A nanobody against an HMA domain, one mutation at a time

The starting design is a 125-residue nanobody that lies along an exposed strand of its target, an HMA domain-containing protein from Methylocystaceae. All structures and binding changes described here are computed predictions, not measurements.

Target: MIVLDVSGMTCDGCSKSVQSALSARDPDAVVVVNRVARRVSADTTLTAEEAIAAIEAAGYDAQLAVTG

Starting design: QVQLVESGGGLVQAGGSLRLSCAASGFTLSTYNTAWFRRAPGKEREFVAAIFARGGRTYYADSVKGRFTISRDHAKNTVSLQMNSLRPEDTAVYYCAAQKADPNPYLDWDGIDYWGQGTRVTVSA

In silico complex, binder last:
Amino acid sequence: MIVLDVSGMTCDGCSKSVQSALSARDPDAVVVVNRVARRVSADTTLTAEEAIAAIEAAGYDAQLAVTG
Amino acid sequence: QVQLVESGGGLVQAGGSLRLSCAASGFTLSTYNTAWFRRAPGKEREFVAAIFARGGRTYYADSVKGRFTISRDHAKNTVSLQMNSLRPEDTAVYYCAAQKADPNPYLDWDGIDYWGQGTRVTVSA
């Protein structure tokens, strides 16, 4: 499971755009988006770096969430 | 007349178990993702667990993984949350939520179509 901080999701379709970017790379990924908290969680075979790259290619800033 | 009605809340000692139930009326859960959220006193609402309409995939918040189990009964049109090994920090009002299913297993907090009224769970030390 990957938890990312994602900024720039300011529109109604932004959550879906992030989901689509991840699903293009891993069609079986589970994606949960909390746009207000700027948090995206995914159960995916992608590495954190691959997931970040996919989201950034879609036009959003992403980084691994700091849990500590 | 679409409704989600939660039941099964109550007072329980730490280490105990409760089973929450969410009955849907006015629509069938088979085409909806269903999720449980909770809100502790003085805190923001948080995601607990989801079961996706397509494929029956489940997804859990890390804080409840291994202790809570979400399940669905299509014949009864209900979703349940079995809560084991309860802790005082699990004290909250628990809400059932439904979102129209997407072809992918995708849940958007801002896209919830229906919310229940909530059922209160109190876990005492």
């Amino acid at each position: 499971m990957i938890v990312l901080d994602v900024s720039g999701m300011t529109c109604d379709g932004c959550s879906k755009s992030v989901q689509s970017a991840l699903s293009a790379r891993d069609p079986d990924a589970v994606v949960v988006v909390n746009r207000v908290a700027r948090r995206v969680s995914a159960d995916t075979t992608l590495t954190a770096e691959e997931a970040i790259a996919a989201i950034e290619a879609a036009g959003y800033d992403a980084q691994l969430a700091v849990t500590g | 007349q679409v409704q989600l009605v939660e039941s099964g809340g109550g007072l329980v000692q730490a280490g105990g178990s409760l089973r929450l139930s969410c009955a849907a009326s006015g629509f069938t859960l088979s085409t909806y993702n269903t999720a449980w959220f909770r809100r502790a006193p003085g805190k923001e609402r948080e995601f607990v667990a989801a079961i996706f309409a397509r494929g029956g995939r489940t997804y859990y918040a890390d804080s409840v993984k291994g202790r809570f189990t979400i399940s669905r009964d299509h014949a009864k049109n209900t979703v349940s949350l079995q809560m084991n090994s309860l802790r005082p920090e699990d004290t909250a009002v628990y809400y059932c939520a439904a979102q129209k299913a997407d072809p992918n297993p995708y849940l958007d907090w801002d896209g919830i179509d229906y919310w229940g009224q909530g059922t209160r769970v109190t876990v005492s030390a």

Numbering runs sequentially along each chain, with no antibody scheme. In the binder's CDR3 loop, Pro105, Leu107 and Trp109 form backbone hydrogen bonds with the target strand at Val31 and Val33. Nearby side chains reach the target helix carrying Ser15, Lys16 and Gln19, while CDR2 sits over target Val30 and Asp43.

The first candidate changes Trp109 to Glu, which is predicted to be about neutral for binding. Glutamate keeps the backbone bond to target Val33 and adds a hydrogen bond to Asn34, while binder Asp110 trades its salt bridge with target Arg35 for bonds to the target backbone. These shifts may cancel out. The start remains the working design.

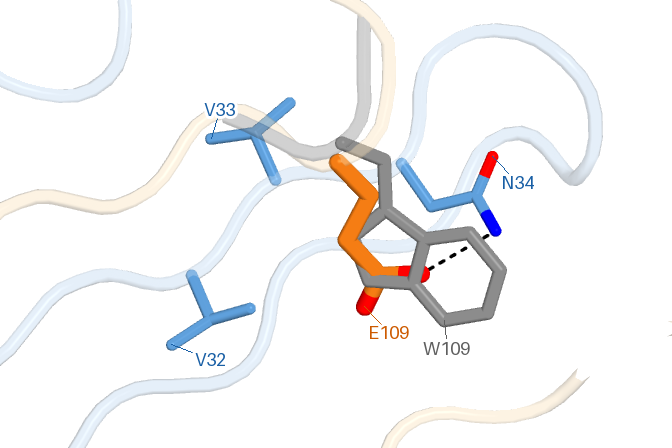
Trp109 to Glu beside target Val32, Val33 and Asn34, with the old side chain gray, the new one orange and target residues blue. Throughout, dashed lines are the polar contacts of just the one model drawn; the text goes by what most predictions agree on, which may be fewer bonds.

For predicted binding, Tyr59 to Ala is beneficial. This CDR2 tyrosine rests against target Met1, Val30, Val32, Ser41 and Asp43. Alanine reaches only Met1 and Val30, but binder Asp62 gains a hydrogen bond to the backbone of Met1. A smaller side chain may let this region settle more comfortably. Ala59 joins the working design.

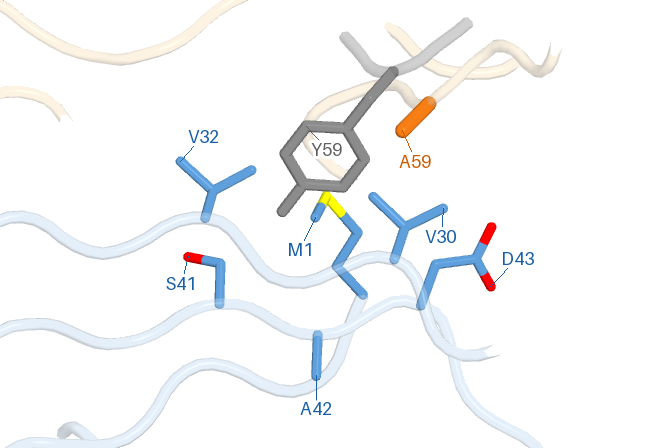
Tyr59 to Ala among target Met1, Val30, Val32, Ser41 and Asp43.

Built into the working design, Phe52 to Ile loosens modelled binding. Both CDR2 side chains touch target Val30, but elsewhere binder Tyr106 loses its hydrogen bond to target Lys16, and binder Trp109 its packing against Val33. The flat ring may seat the nanobody better than a branched chain does, and Phe52 stays.

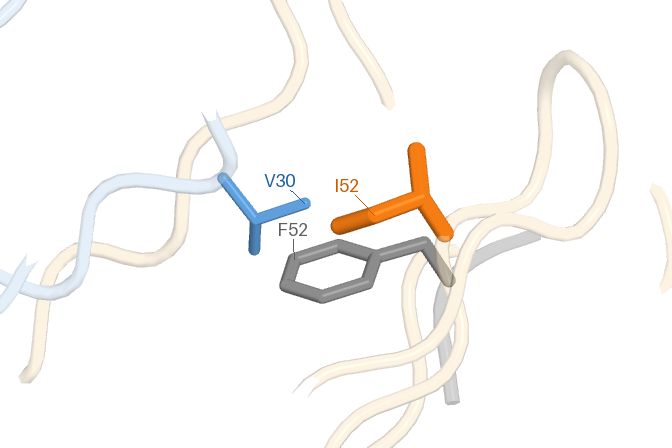
Phe52 to Ile next to target Val30.

With Leu107 to Asp introduced, predicted affinity falls sharply. Leucine lies against target Val32 while its backbone bonds to Val31 and Val33. The candidate cannot be placed reliably on the target, so its contacts are unknown, but burying a charge beside a valine is probably costly.

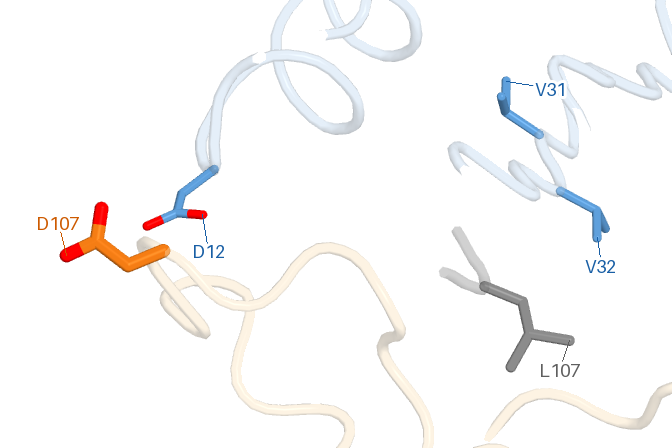
Leu107 to Asp, overlaid on the working design's pose, with target Asp12, Val31 and Val32.

Changing Asn104 to Ile is expected to hurt binding badly. In the working design, this CDR3 asparagine leans on Gln19 of the target helix. Isoleucine touches both Gln19 and Lys16, while binder Tyr106 loses its bond to the Lys16 backbone. A branched, oily group may fit this polar spot poorly, though the contacts hardly explain so large a drop.

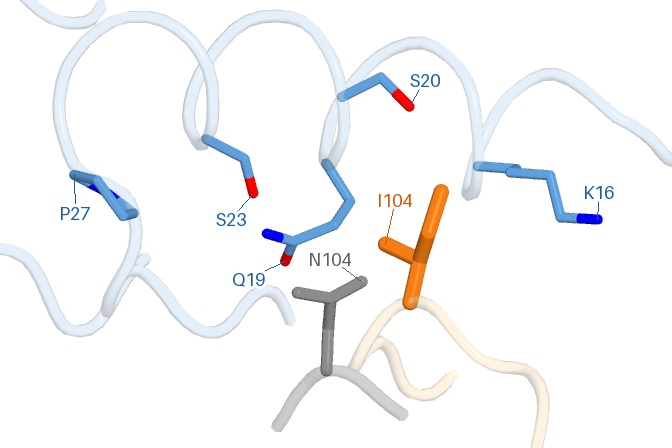
Asn104 to Ile near target Lys16, Gln19 and Ser23.

For modelled binding, Tyr106 to Asn is very harmful. The tyrosine spans the target's helix and strand, touching Ser15, Lys16, Gln19, Val31 and Val33 and hydrogen bonding to the Lys16 backbone. Asparagine retains only Gln19 and Val31, and is presumably too short to fill the space.

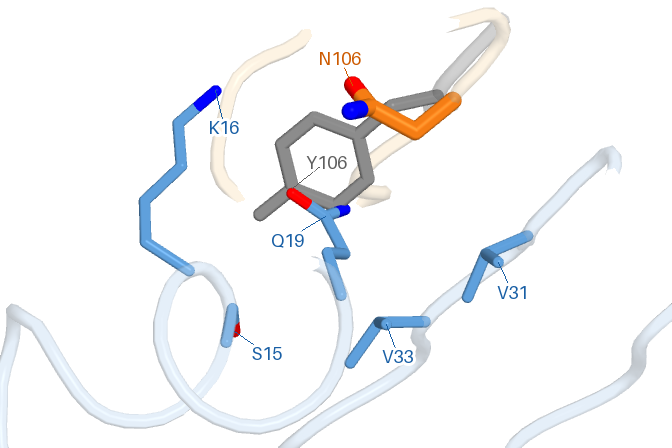
Tyr106 to Asn with target Ser15, Lys16, Gln19, Val31 and Val33.

Placed in CDR2, the Arg57 to Gln mutation weakens predicted binding. Arginine forms a salt bridge with target Asp43, bonds to the backbone of Asp28 and lies across Val30. Glutamine only grazes Asp28 and Val30, suggesting that this acidic patch rewards both reach and positive charge.

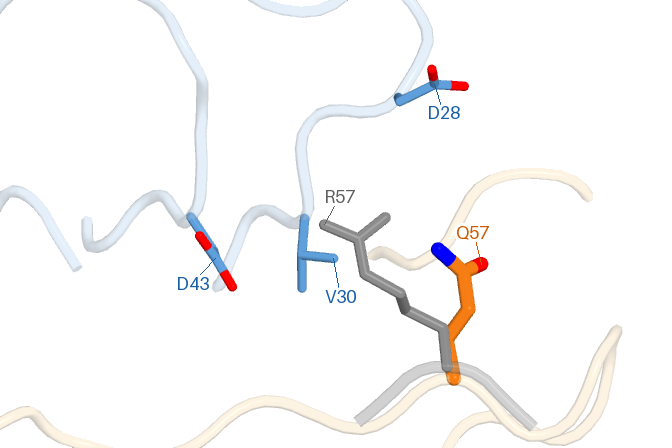
Arg57 to Gln with target Asp28, Val30 and Asp43.

With Asn104 changed to Gly, computed affinity falls. The contact with target Gln19 disappears, and glycine finds no lasting replacement. It may also make the loop floppier. Taken with the isoleucine result, this points to a preference for a modest polar side chain.

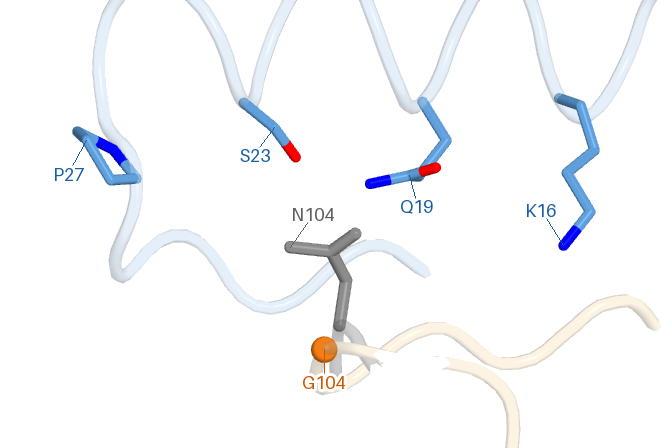
Asn104 to Gly near target Lys16, Gln19 and Ser23.

The Arg57 to Ser change is predicted to hurt binding severely. Serine just brushes target Val30, and the bonds to Asp43 and Asp28 are gone. It is uncharged like glutamine and shorter still, which may explain the larger loss. Arg57 stays.

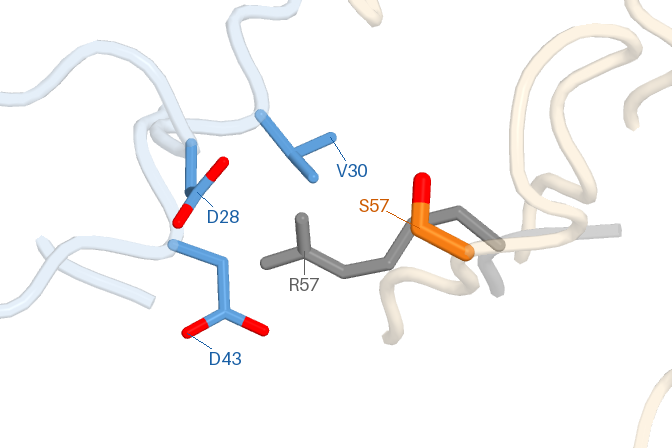
Arg57 to Ser with target Asp28, Val30 and Asp43.

For binding in the model, Leu107 to Met is harmful. Methionine keeps the backbone bonds to target Val31 and Val33 and still touches Val32, so the contacts do not explain the loss. Leucine's more compact, less flexible shape may simply fit better.

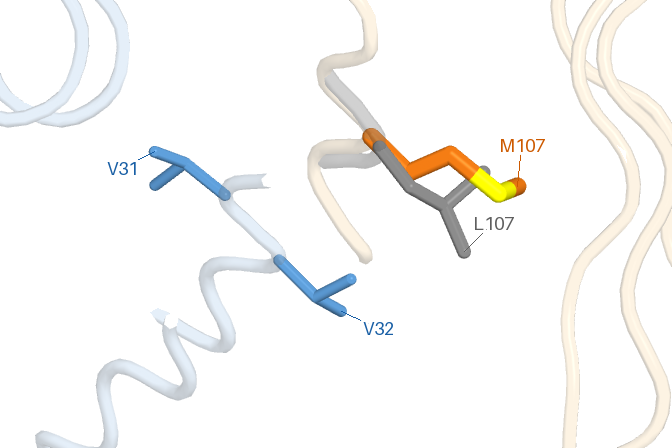
Leu107 to Met beside target Val31 and Val32.

Engineered into the working design, Trp109 to Asn loosens predicted binding. The backbone bond to target Val33 and the contact with Asn34 survive, but packing against Val33 goes, as does binder Asp110's salt bridge to Arg35. Unlike glutamate earlier, asparagine adds no hydrogen bond that might compensate.

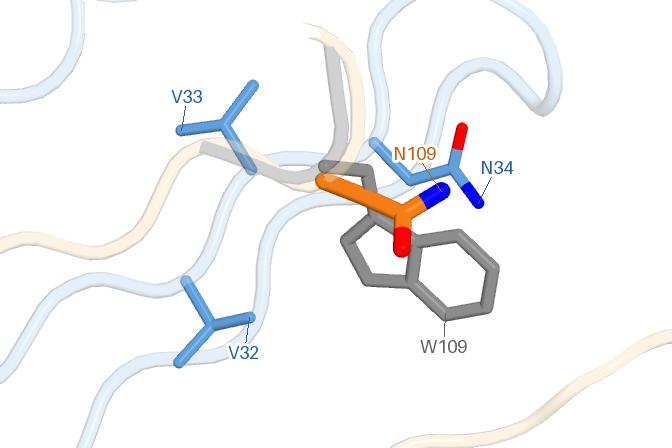
Trp109 to Asn beside target Val32, Val33 and Asn34.

With Trp109 to Glu introduced again, now alongside Ala59, modelled affinity holds about steady. Glutamate also gives up packing against target Val33, but it keeps the backbone bond and adds a hydrogen bond to Asn34, while binder Asp110 gains one to the Arg35 backbone. Polar contacts seem able to stand in for the ring. With no clear gain, Trp109 stays.

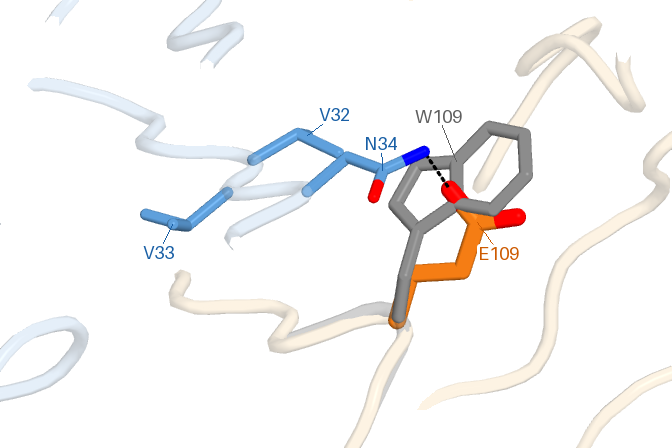
Trp109 to Glu in the Ala59 design, beside target Val32, Val33 and Asn34.

The Leu107 to Arg change greatly hurts predicted binding. As with aspartate, no trustworthy arrangement of the complex emerges. Since both charges fare badly, the likely problem is putting any charge where leucine meets the nonpolar target Val32.

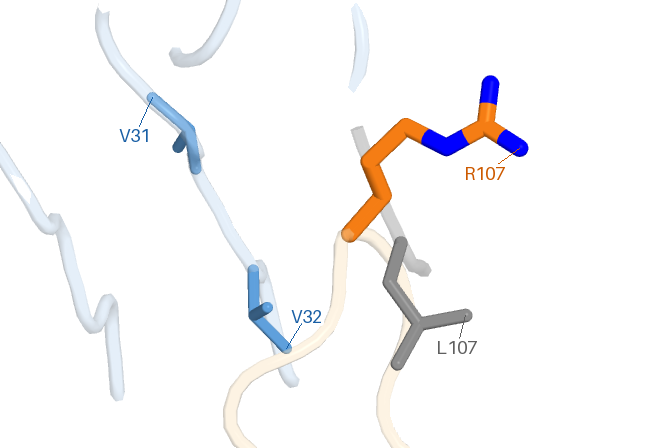
Leu107 to Arg, overlaid on the working design's pose, with target Val31 and Val32.

For computed binding, Asp110 to Leu is detrimental. This CDR3 position exchanges its salt bridge with target Arg35 for packing against Arg35 and Val36. Binder Asp108 picks up a bridge to Arg35, while Tyr106 loses its bond to target Lys16. Leucine's side chain cannot hydrogen bond, and packing alone may not be enough here.

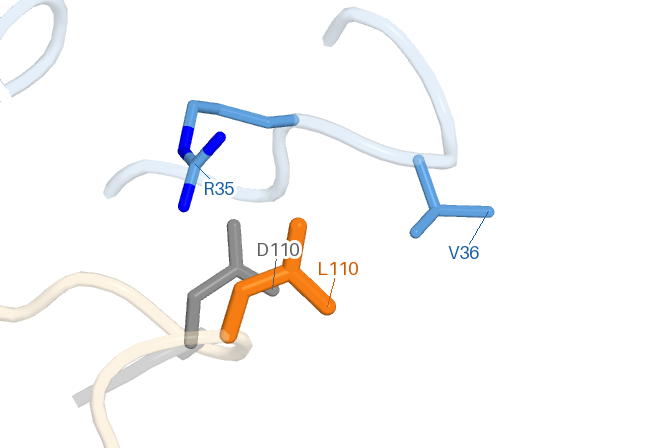
Asp110 to Leu beside target Arg35 and Val36.

Built into the working design, Asp110 to Gln tightens predicted binding. Like leucine, glutamine gives up the salt bridge and rests against target Arg35 and Val36, but it also hydrogen bonds to Asn34 and the backbone of Arg35. Combining packing with polar bonds probably makes the difference. Gln110 is carried forward.

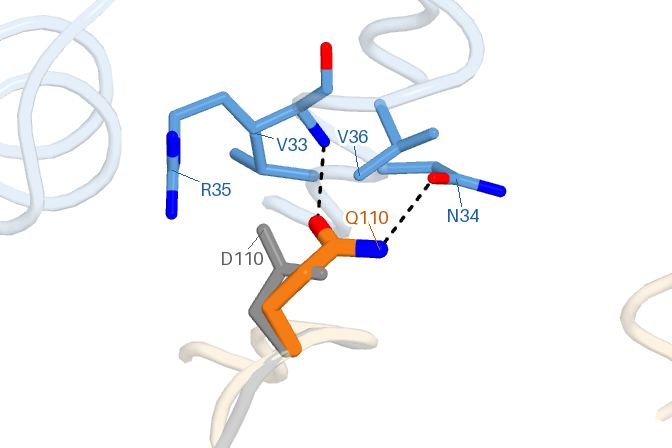
Asp110 to Gln with target Asn34, Arg35 and Val36.

With Pro105 to Met introduced, expected affinity is about unchanged. Methionine preserves the contact with target Val30 and the backbone bond to Val31, and also reaches Asp28. The shared contacts may matter more than proline's ring. The working design keeps Pro105.

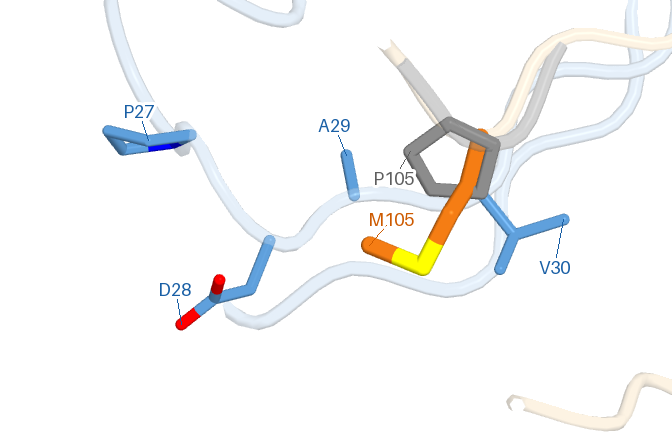
Pro105 to Met near target Asp28, Ala29 and Val30.

The best design in the series carries Tyr59 to Ala and Asp110 to Gln. It ranks far above the start in predicted binding, though its interface is modelled with only moderate confidence.

Final design: QVQLVESGGGLVQAGGSLRLSCAASGFTLSTYNTAWFRRAPGKEREFVAAIFARGGRTAYADSVKGRFTISRDHAKNTVSLQMNSLRPEDTAVYYCAAQKADPNPYLDWQGIDYWGQGTRVTVSA

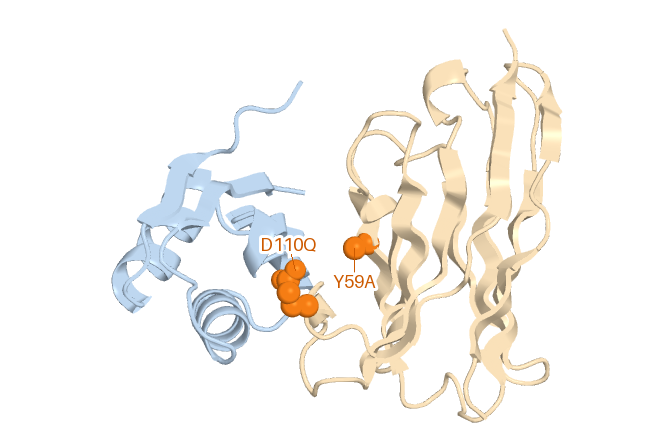
The whole final complex, with the target pale blue, the binder pale orange and the side chains of Ala59 and Gln110 as orange spheres.

The predictions favor a binder whose CDR3 backbone pairs with the target strand at Val31 and Val33. Around that pairing, they favor leucine at binder position 107 against target Val32, a large tyrosine ring at 106 between helix and strand, and a modest polar asparagine at 104 beside Gln19. Position 110 does best with glutamine, which both packs and hydrogen bonds. In CDR2, the preferred set is an aromatic ring at 52, a long, positive arginine at 57 reaching target Asp43, and a small alanine at 59.

There is some freedom at 105, which accepts methionine, and at 109, which accepts glutamate though not asparagine. The models argue most strongly against a charge at 107, isoleucine at 104, and short replacements for Tyr106 or Arg57.